Q: The target is 4-hydroxybenzoyl-CoA thioesterase from Gammaproteobacteria.

Target sequence: MSHHLHRFRVPFDQLDPGGILFYGHLFTHAHHALEALLREIGWGLAELLAEERYRLPVVHAEADYHAPLQLDAQIDVTVAVRHIGEHSFTLGYRFLHEEVLCATVGTAHVLVDAGNGRPTPLPEALRQALSRYCESD

Starting minibinder: SEEDEELEVEGKYTLPVLPKDENGEEFIVDVKMIKFKKTKKRPFAPLRARLNIYLKKDPKKKAYLELSDILEAIEKFTEKFPEEFQ

Structure prediction before any mutation:
């Protein structure tokens, strides 16, 4: 399998005035899915923050919201690696309700040296771990 | 009409308070949104958005932001264009 699965239930406090998940919270749940992927591969954000060696900022974000995500709906979020660069990687997120695609998110991340703030090459261990989640390329 | 119509909205929003880079330089949030009308067959209005965040003085320089900063920028932007983005 070339993706990581994360799940959430649409919470009341994230609804917009129309009664569906606010568009901005697609990024909230994409971020939670990113956190889960990173924990799974041994590169959890809590460890990164505690070690003060690396930061993993976002440099691009986008989303498409195709169908409403309703209160209490159980949403499957699949996370896959779209691209691995020298200092960066790109993730794709698919939001599924009962196997129907309702939304997509895309993010790009750069690995940054925490001491000098500059991009740093992905360590081989991280590159190899991410490669296990690449989409069918 | 009963057919889909696009409502394309573009906007740039300066976010001078936060976030800023190490030299205190401001970022611009460049937002392009396409919102589609509801139809009888589709009672939901789809939304597509693309966000680019870059330095005001050098638009080719990408912002290094936490995702929470992007969420805050979206919320601030939505306040400027409430009806088209809700």

A: All structures and binding effects here are computed predictions, presumably reasonable but not measured.

Q: Does the binder variant R48→Y/A63→V outperform the starting design?

A: No, it is predicted to underperform badly. Binder R48 originally rests against target D64, while binder A63 grazes target V58 and V59. The variant has no reliable docking position, and neither substitution can be singled out.

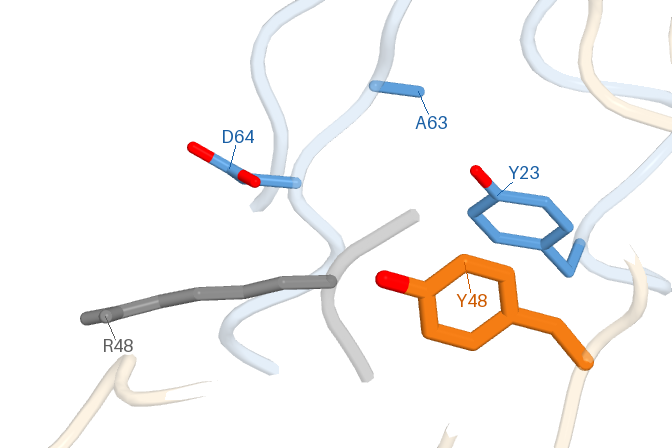
R48→Y is overlaid on the earlier pose, with the old side chain gray, the new one orange, and target Y23, A63 and D64 blue. In every panel, a dashed line is a polar contact in that particular model; the text goes by what most predictions agree on, which may be fewer bonds.

Q: Does F44→M/L47→W bind less well than the start?

A: Yes, far less well in the prediction, with no convincing complex. Binder F44 normally nestles against target I20 and Y65 through P68, and binder L47 against target Y23. Tryptophan may be too bulky for that strand position.

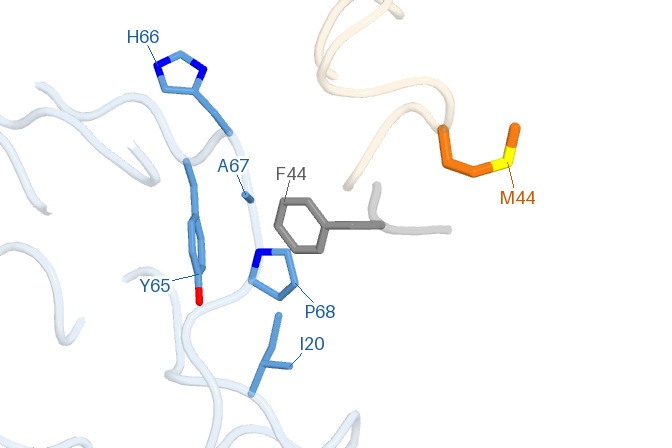
F44→M is overlaid on the earlier pose beside target I20 and Y65 through P68.

Q: What is the net effect of F44→I/A49→W/K62→W?

A: A large predicted loss, with the binder's placement uncertain. Binder A49 pairs its backbone with target A63 and touches target Y23, so tryptophan could crowd the paired strands. The other substitutions may also contribute.

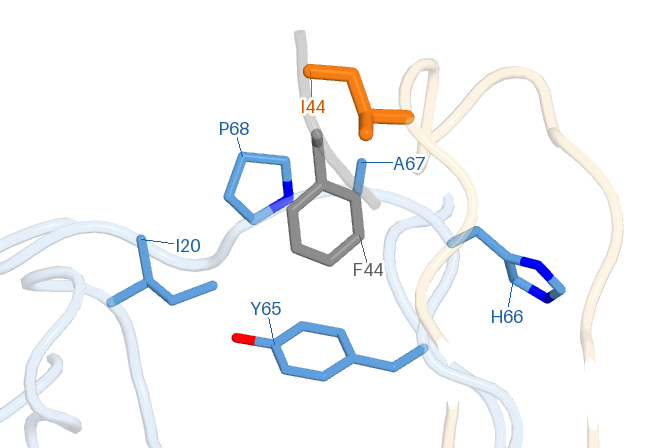
F44→I is superimposed on the earlier pose near target I20 and Y65 through P68.

Q: Does Y64→V/E66→W/I74→V strengthen binding?

A: No, predicted binding gets much weaker, and no dependable arrangement emerges. Binder Y64 originally covers target P57, V59, V112 and P119, and binder I74 meets target F27. The smaller valines may leave those nonpolar surfaces uncovered.

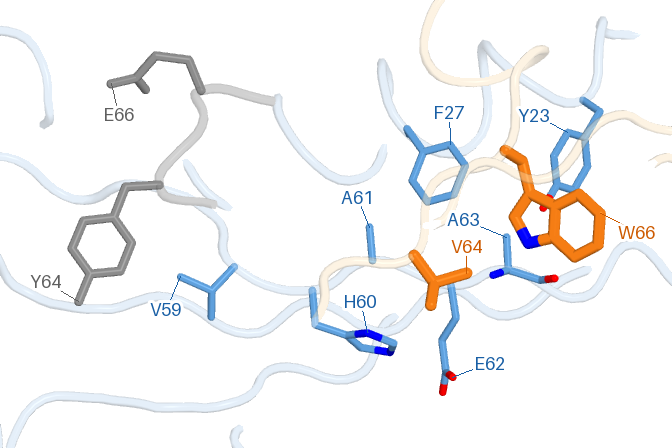
Y64→V/E66→W is overlaid on the earlier pose with target Y23, F27 and V59 through A63.

Q: Does I53→P strengthen or weaken the complex?

A: It is predicted to weaken it greatly, leaving no trustworthy pose. Binder I53 lies in a strand without lasting target contact, so contacts do not explain this. The start remains the working design.

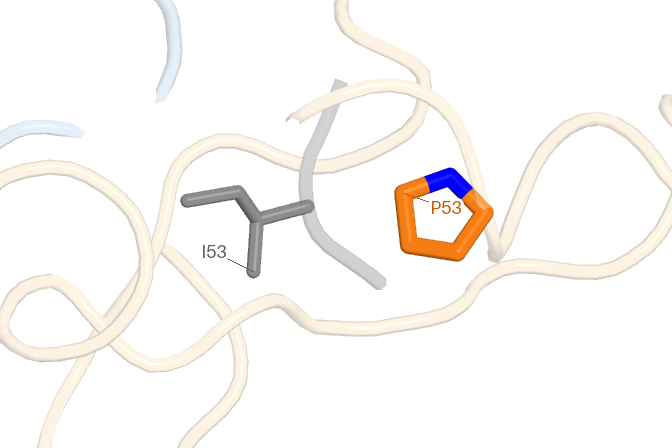
I53→P is laid onto the earlier pose, with no target residue close enough to draw.

Q: Does A49→I/I53→P make the binder less effective?

A: No, far more effective by prediction, and this becomes the working design. Binder I49 keeps alanine's backbone pairing and extends its packing from target Y23 to F27 and A63. Binder P53 meets target V59, and binder T78 gains a hydrogen bond to target Y23. Since proline alone fares poorly, isoleucine makes the difference, plausibly by filling hydrophobic space that alanine leaves empty. Whether proline helps alongside it is unknown.

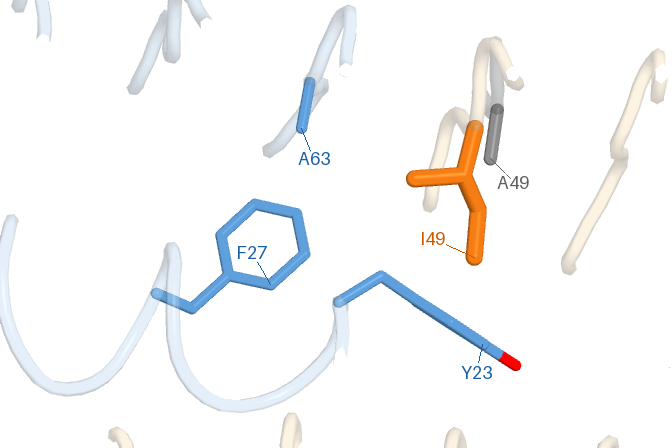
A49→I is shown with target Y23, F27 and A63.

Q: Does F44→M alone outperform the working design?

A: No, they are expected to perform alike, so F44 stays. Methionine touches the same target residues, I20 and Y65 through P68, suggesting that a flexible nonpolar chain can replace the ring in this binder loop.

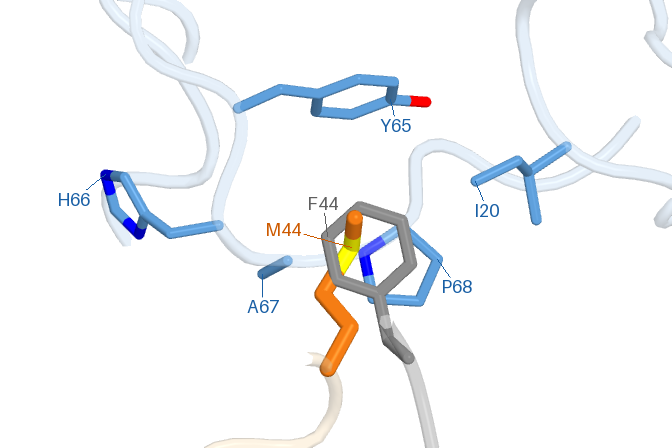
F44→M is shown with target I20 and Y65 through P68.

Q: Does L47→Y/R48→Y/R50→Y bind less well than the working design?

A: Yes, much less well as modelled. Along this binder strand, position 47 loses packing against target Y65, 48 loses its salt bridge to target D64, and 50 leaves target E62. Binder Y48 does hydrogen-bond to E62, but neutral rings may suit this acidic patch less than arginines do.

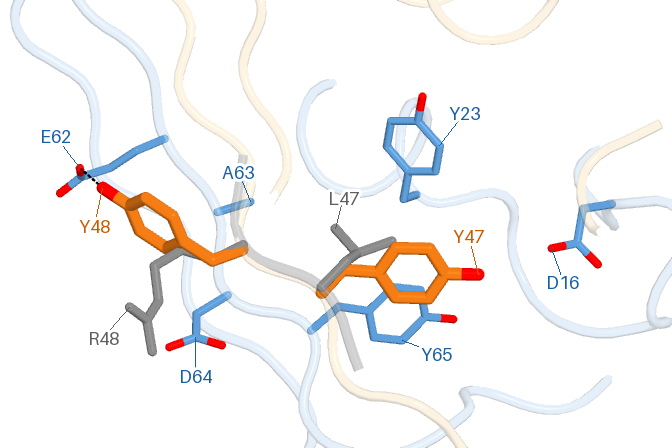
L47→Y/R48→Y appears with target D16, Y23 and E62 through Y65.

Q: What is the net effect of A63→S in the binder?

A: A net loss in predicted binding. Both side chains only skim target V58 and V59 from a loop. Elsewhere, binder L47 loses packing against target Y65 while binder R50 gains a salt bridge to target D64, leaving no clear explanation.

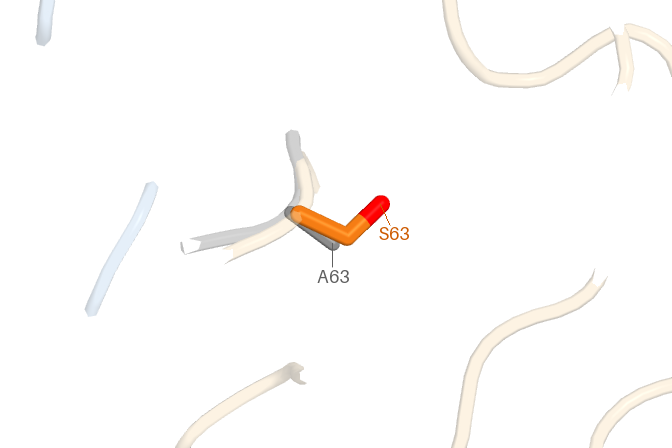
A63→S is shown with no target residue near enough to draw.

Q: Does L65→D strengthen binding?

A: No, computed binding gets much weaker. This binder loop position keeps its backbone hydrogen bond to target V58. The likely cost is holding a charged group, which prefers water, beside that nonpolar valine.

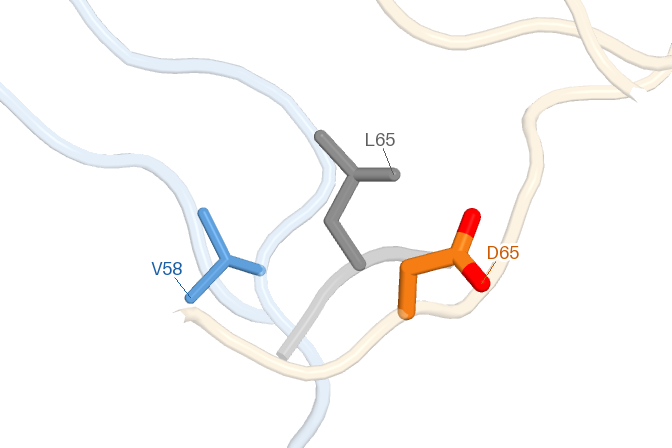
L65→D is shown beside target V58.

Q: Does M33→R/L67→T strengthen or weaken the complex?

A: It weakens the modelled complex sharply. Binder M33 leans on target Y23, a contact arginine gives up. In the binder's helix, threonine hydrogen-bonds to target H31 but loses leucine's contact with target T28. Both substitutions remove nonpolar packing, so either could be responsible.

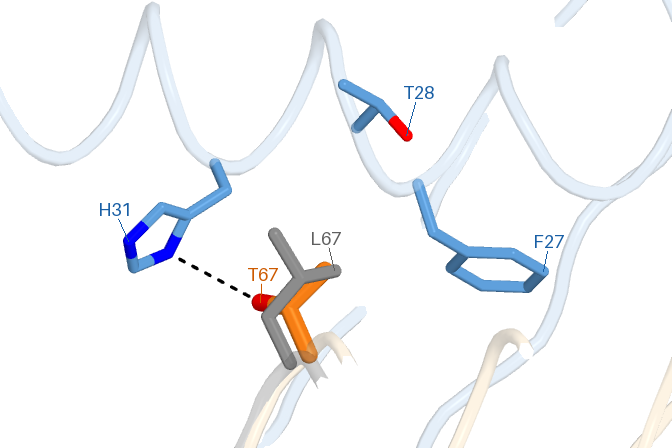
L67→T appears with target F27, T28 and H31.

Q: Does R48→F/L65→F make the binder less effective?

A: Yes, it is predicted to be less effective. Binder F65 adds packing against target V58, and binder F48 lies against target E62 and D64, but the salt bridge to D64 disappears. Losing that charge pairing may outweigh the added packing.

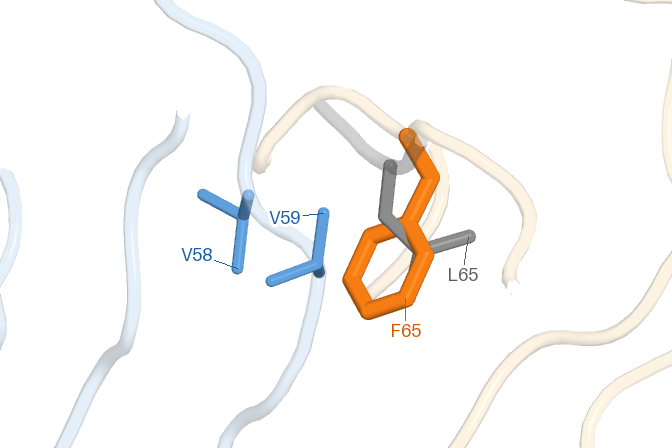
L65→F is shown with target V58 and V59.

Q: Does I70→N/T78→H outperform the working design?

A: No, it is expected to underperform by a wide margin. Binder I70 sits against target F27 and V58, whereas polar asparagine only brushes V58. Binder position 78 trades its hydrogen bond to target Y23 for contact with target F22. Either change could loosen the helix's hold.

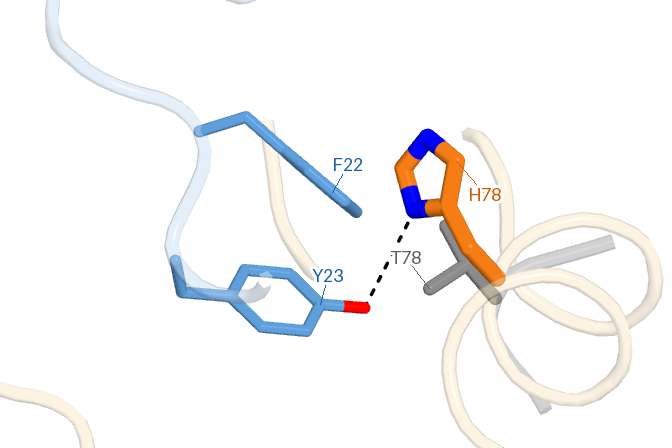
T78→H appears with target F22 and Y23.

Q: Does I70→V bind less well than the working design?

A: No, about as well in the prediction, and I70 stays. Valine keeps the contact with target F27 but no longer reaches target V58, which suggests that F27 is the more important partner here.

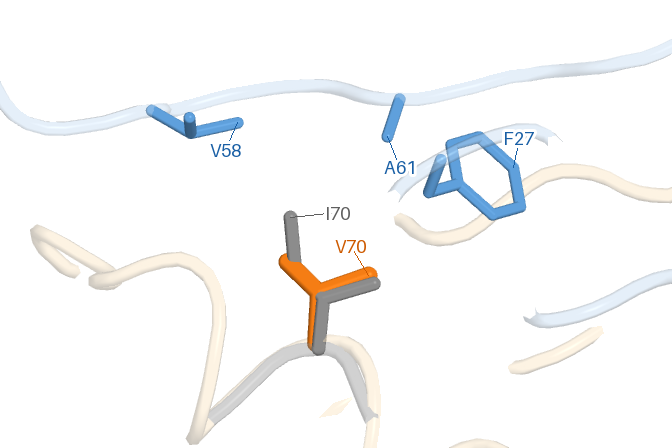
I70→V is shown with target F27, V58 and A61.

Q: What is the net effect of L65→M?

A: A net gain in predicted binding, so it joins the working design. Methionine preserves the backbone bond to target V58 and adds packing against target V58 and H60. Its flexible, uncharged chain seems to fit where aspartate does not, and it reaches a histidine that leucine and phenylalanine miss.

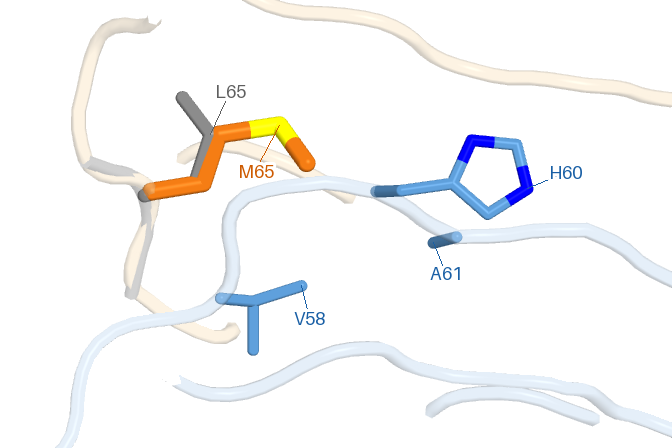
L65→M appears with target V58, H60 and A61.

Q: Does A63→Q/L67→F strengthen the binder's hold?

A: No, predicted binding gets weaker. Binder F67 meets target F27, T28 and H31 just as leucine does, and binder Q63 stays peripheral. However, binder I49 loses packing against target A63, and binder K62 against target V59, so the extra bulk may shift the fit.

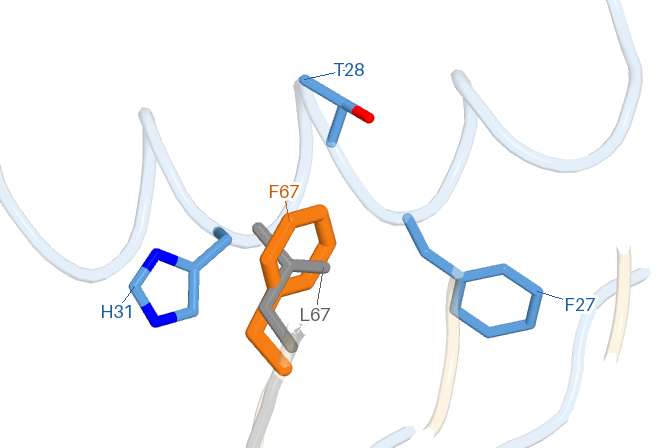
L67→F is shown with target F27, T28 and H31.

Q: Does P19→L/I74→L/F85→L strengthen or weaken the complex?

A: It strengthens the predicted complex, and all three enter the working design. Binder position 19 makes no lasting target contact, and 85 stays against target Y23. Binder L74 keeps target Y23 and F27 but releases F22 and G24, while binder L71 picks up G24. Binder I49 and I70 lose some packing, so the contacts neither explain the gain nor assign it to one substitution.

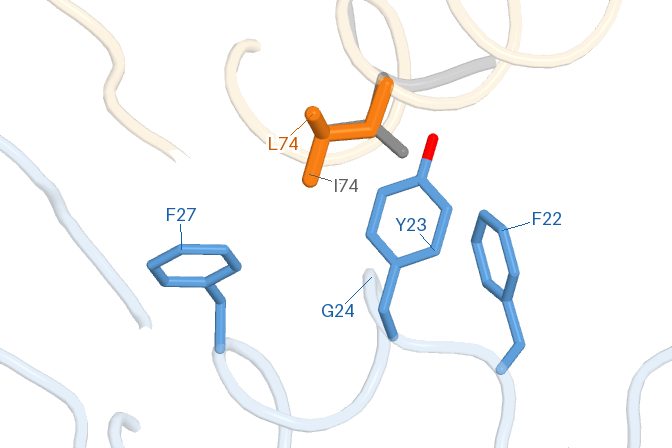
I74→L appears with target F22, Y23, G24 and F27.

Q: Does I49→L make the binder less effective?

A: No, about equally effective as modelled, so I49 stays. Leucine retains contact with target Y23 and the backbone bond to target A63, adding packing against that alanine. Either medium-sized hydrophobic side chain appears to suffice.

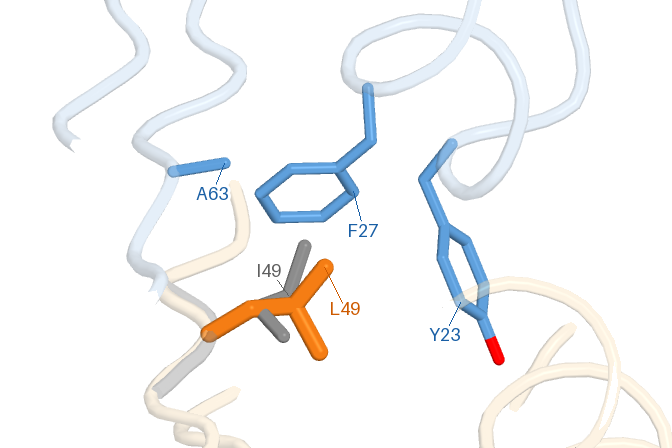
I49→L is shown with target Y23, F27 and A63.

Q: Which design comes out best overall?

A: The one carrying P19→L/A49→I/I53→P/L65→M/I74→L/F85→L. It is predicted to bind far better than the start, with a confidently modelled interface.

Its sequence: SEEDEELEVEGKYTLPVLLKDENGEEFIVDVKMIKFKKTKKRPFAPLRIRLNPYLKKDPKKKAYMELSDILEALEKFTEKFPEELQ

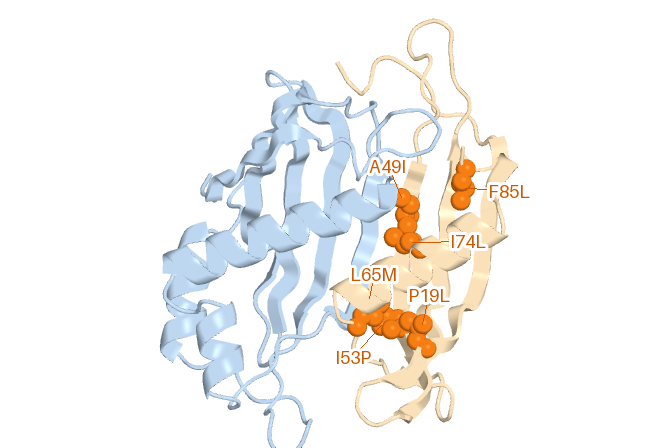
The whole complex shows the target in pale blue, the binder in pale orange, and side chains that differ from the start as orange spheres.

Q: What does this target want from a binder?

A: The predictions favor backbone pairing from binder positions 47, 49 and 51 to target Y65, A63 and A61, with nonpolar packing around target Y23 and F27. That means isoleucine or leucine at binder 49, supported by M33, L47, L51, L67, L74 and isoleucine or valine at 70. Binder T78 adds a hydrogen bond to target Y23.

In the binder's loops, they favor phenylalanine or methionine at 44, Y64 over target P57 and V59, and methionine at 65 reaching target V58 and H60. Binder arginines 48 and 50 complement target D64 and E62.

They disfavor aspartate at binder 65, serine at 63, and proline at 53 while 49 is still alanine. Less certainly, because those substitutions come in combinations, they disfavor aromatic replacements along binder 47 to 50 and polar replacements at 33, 67 and 70.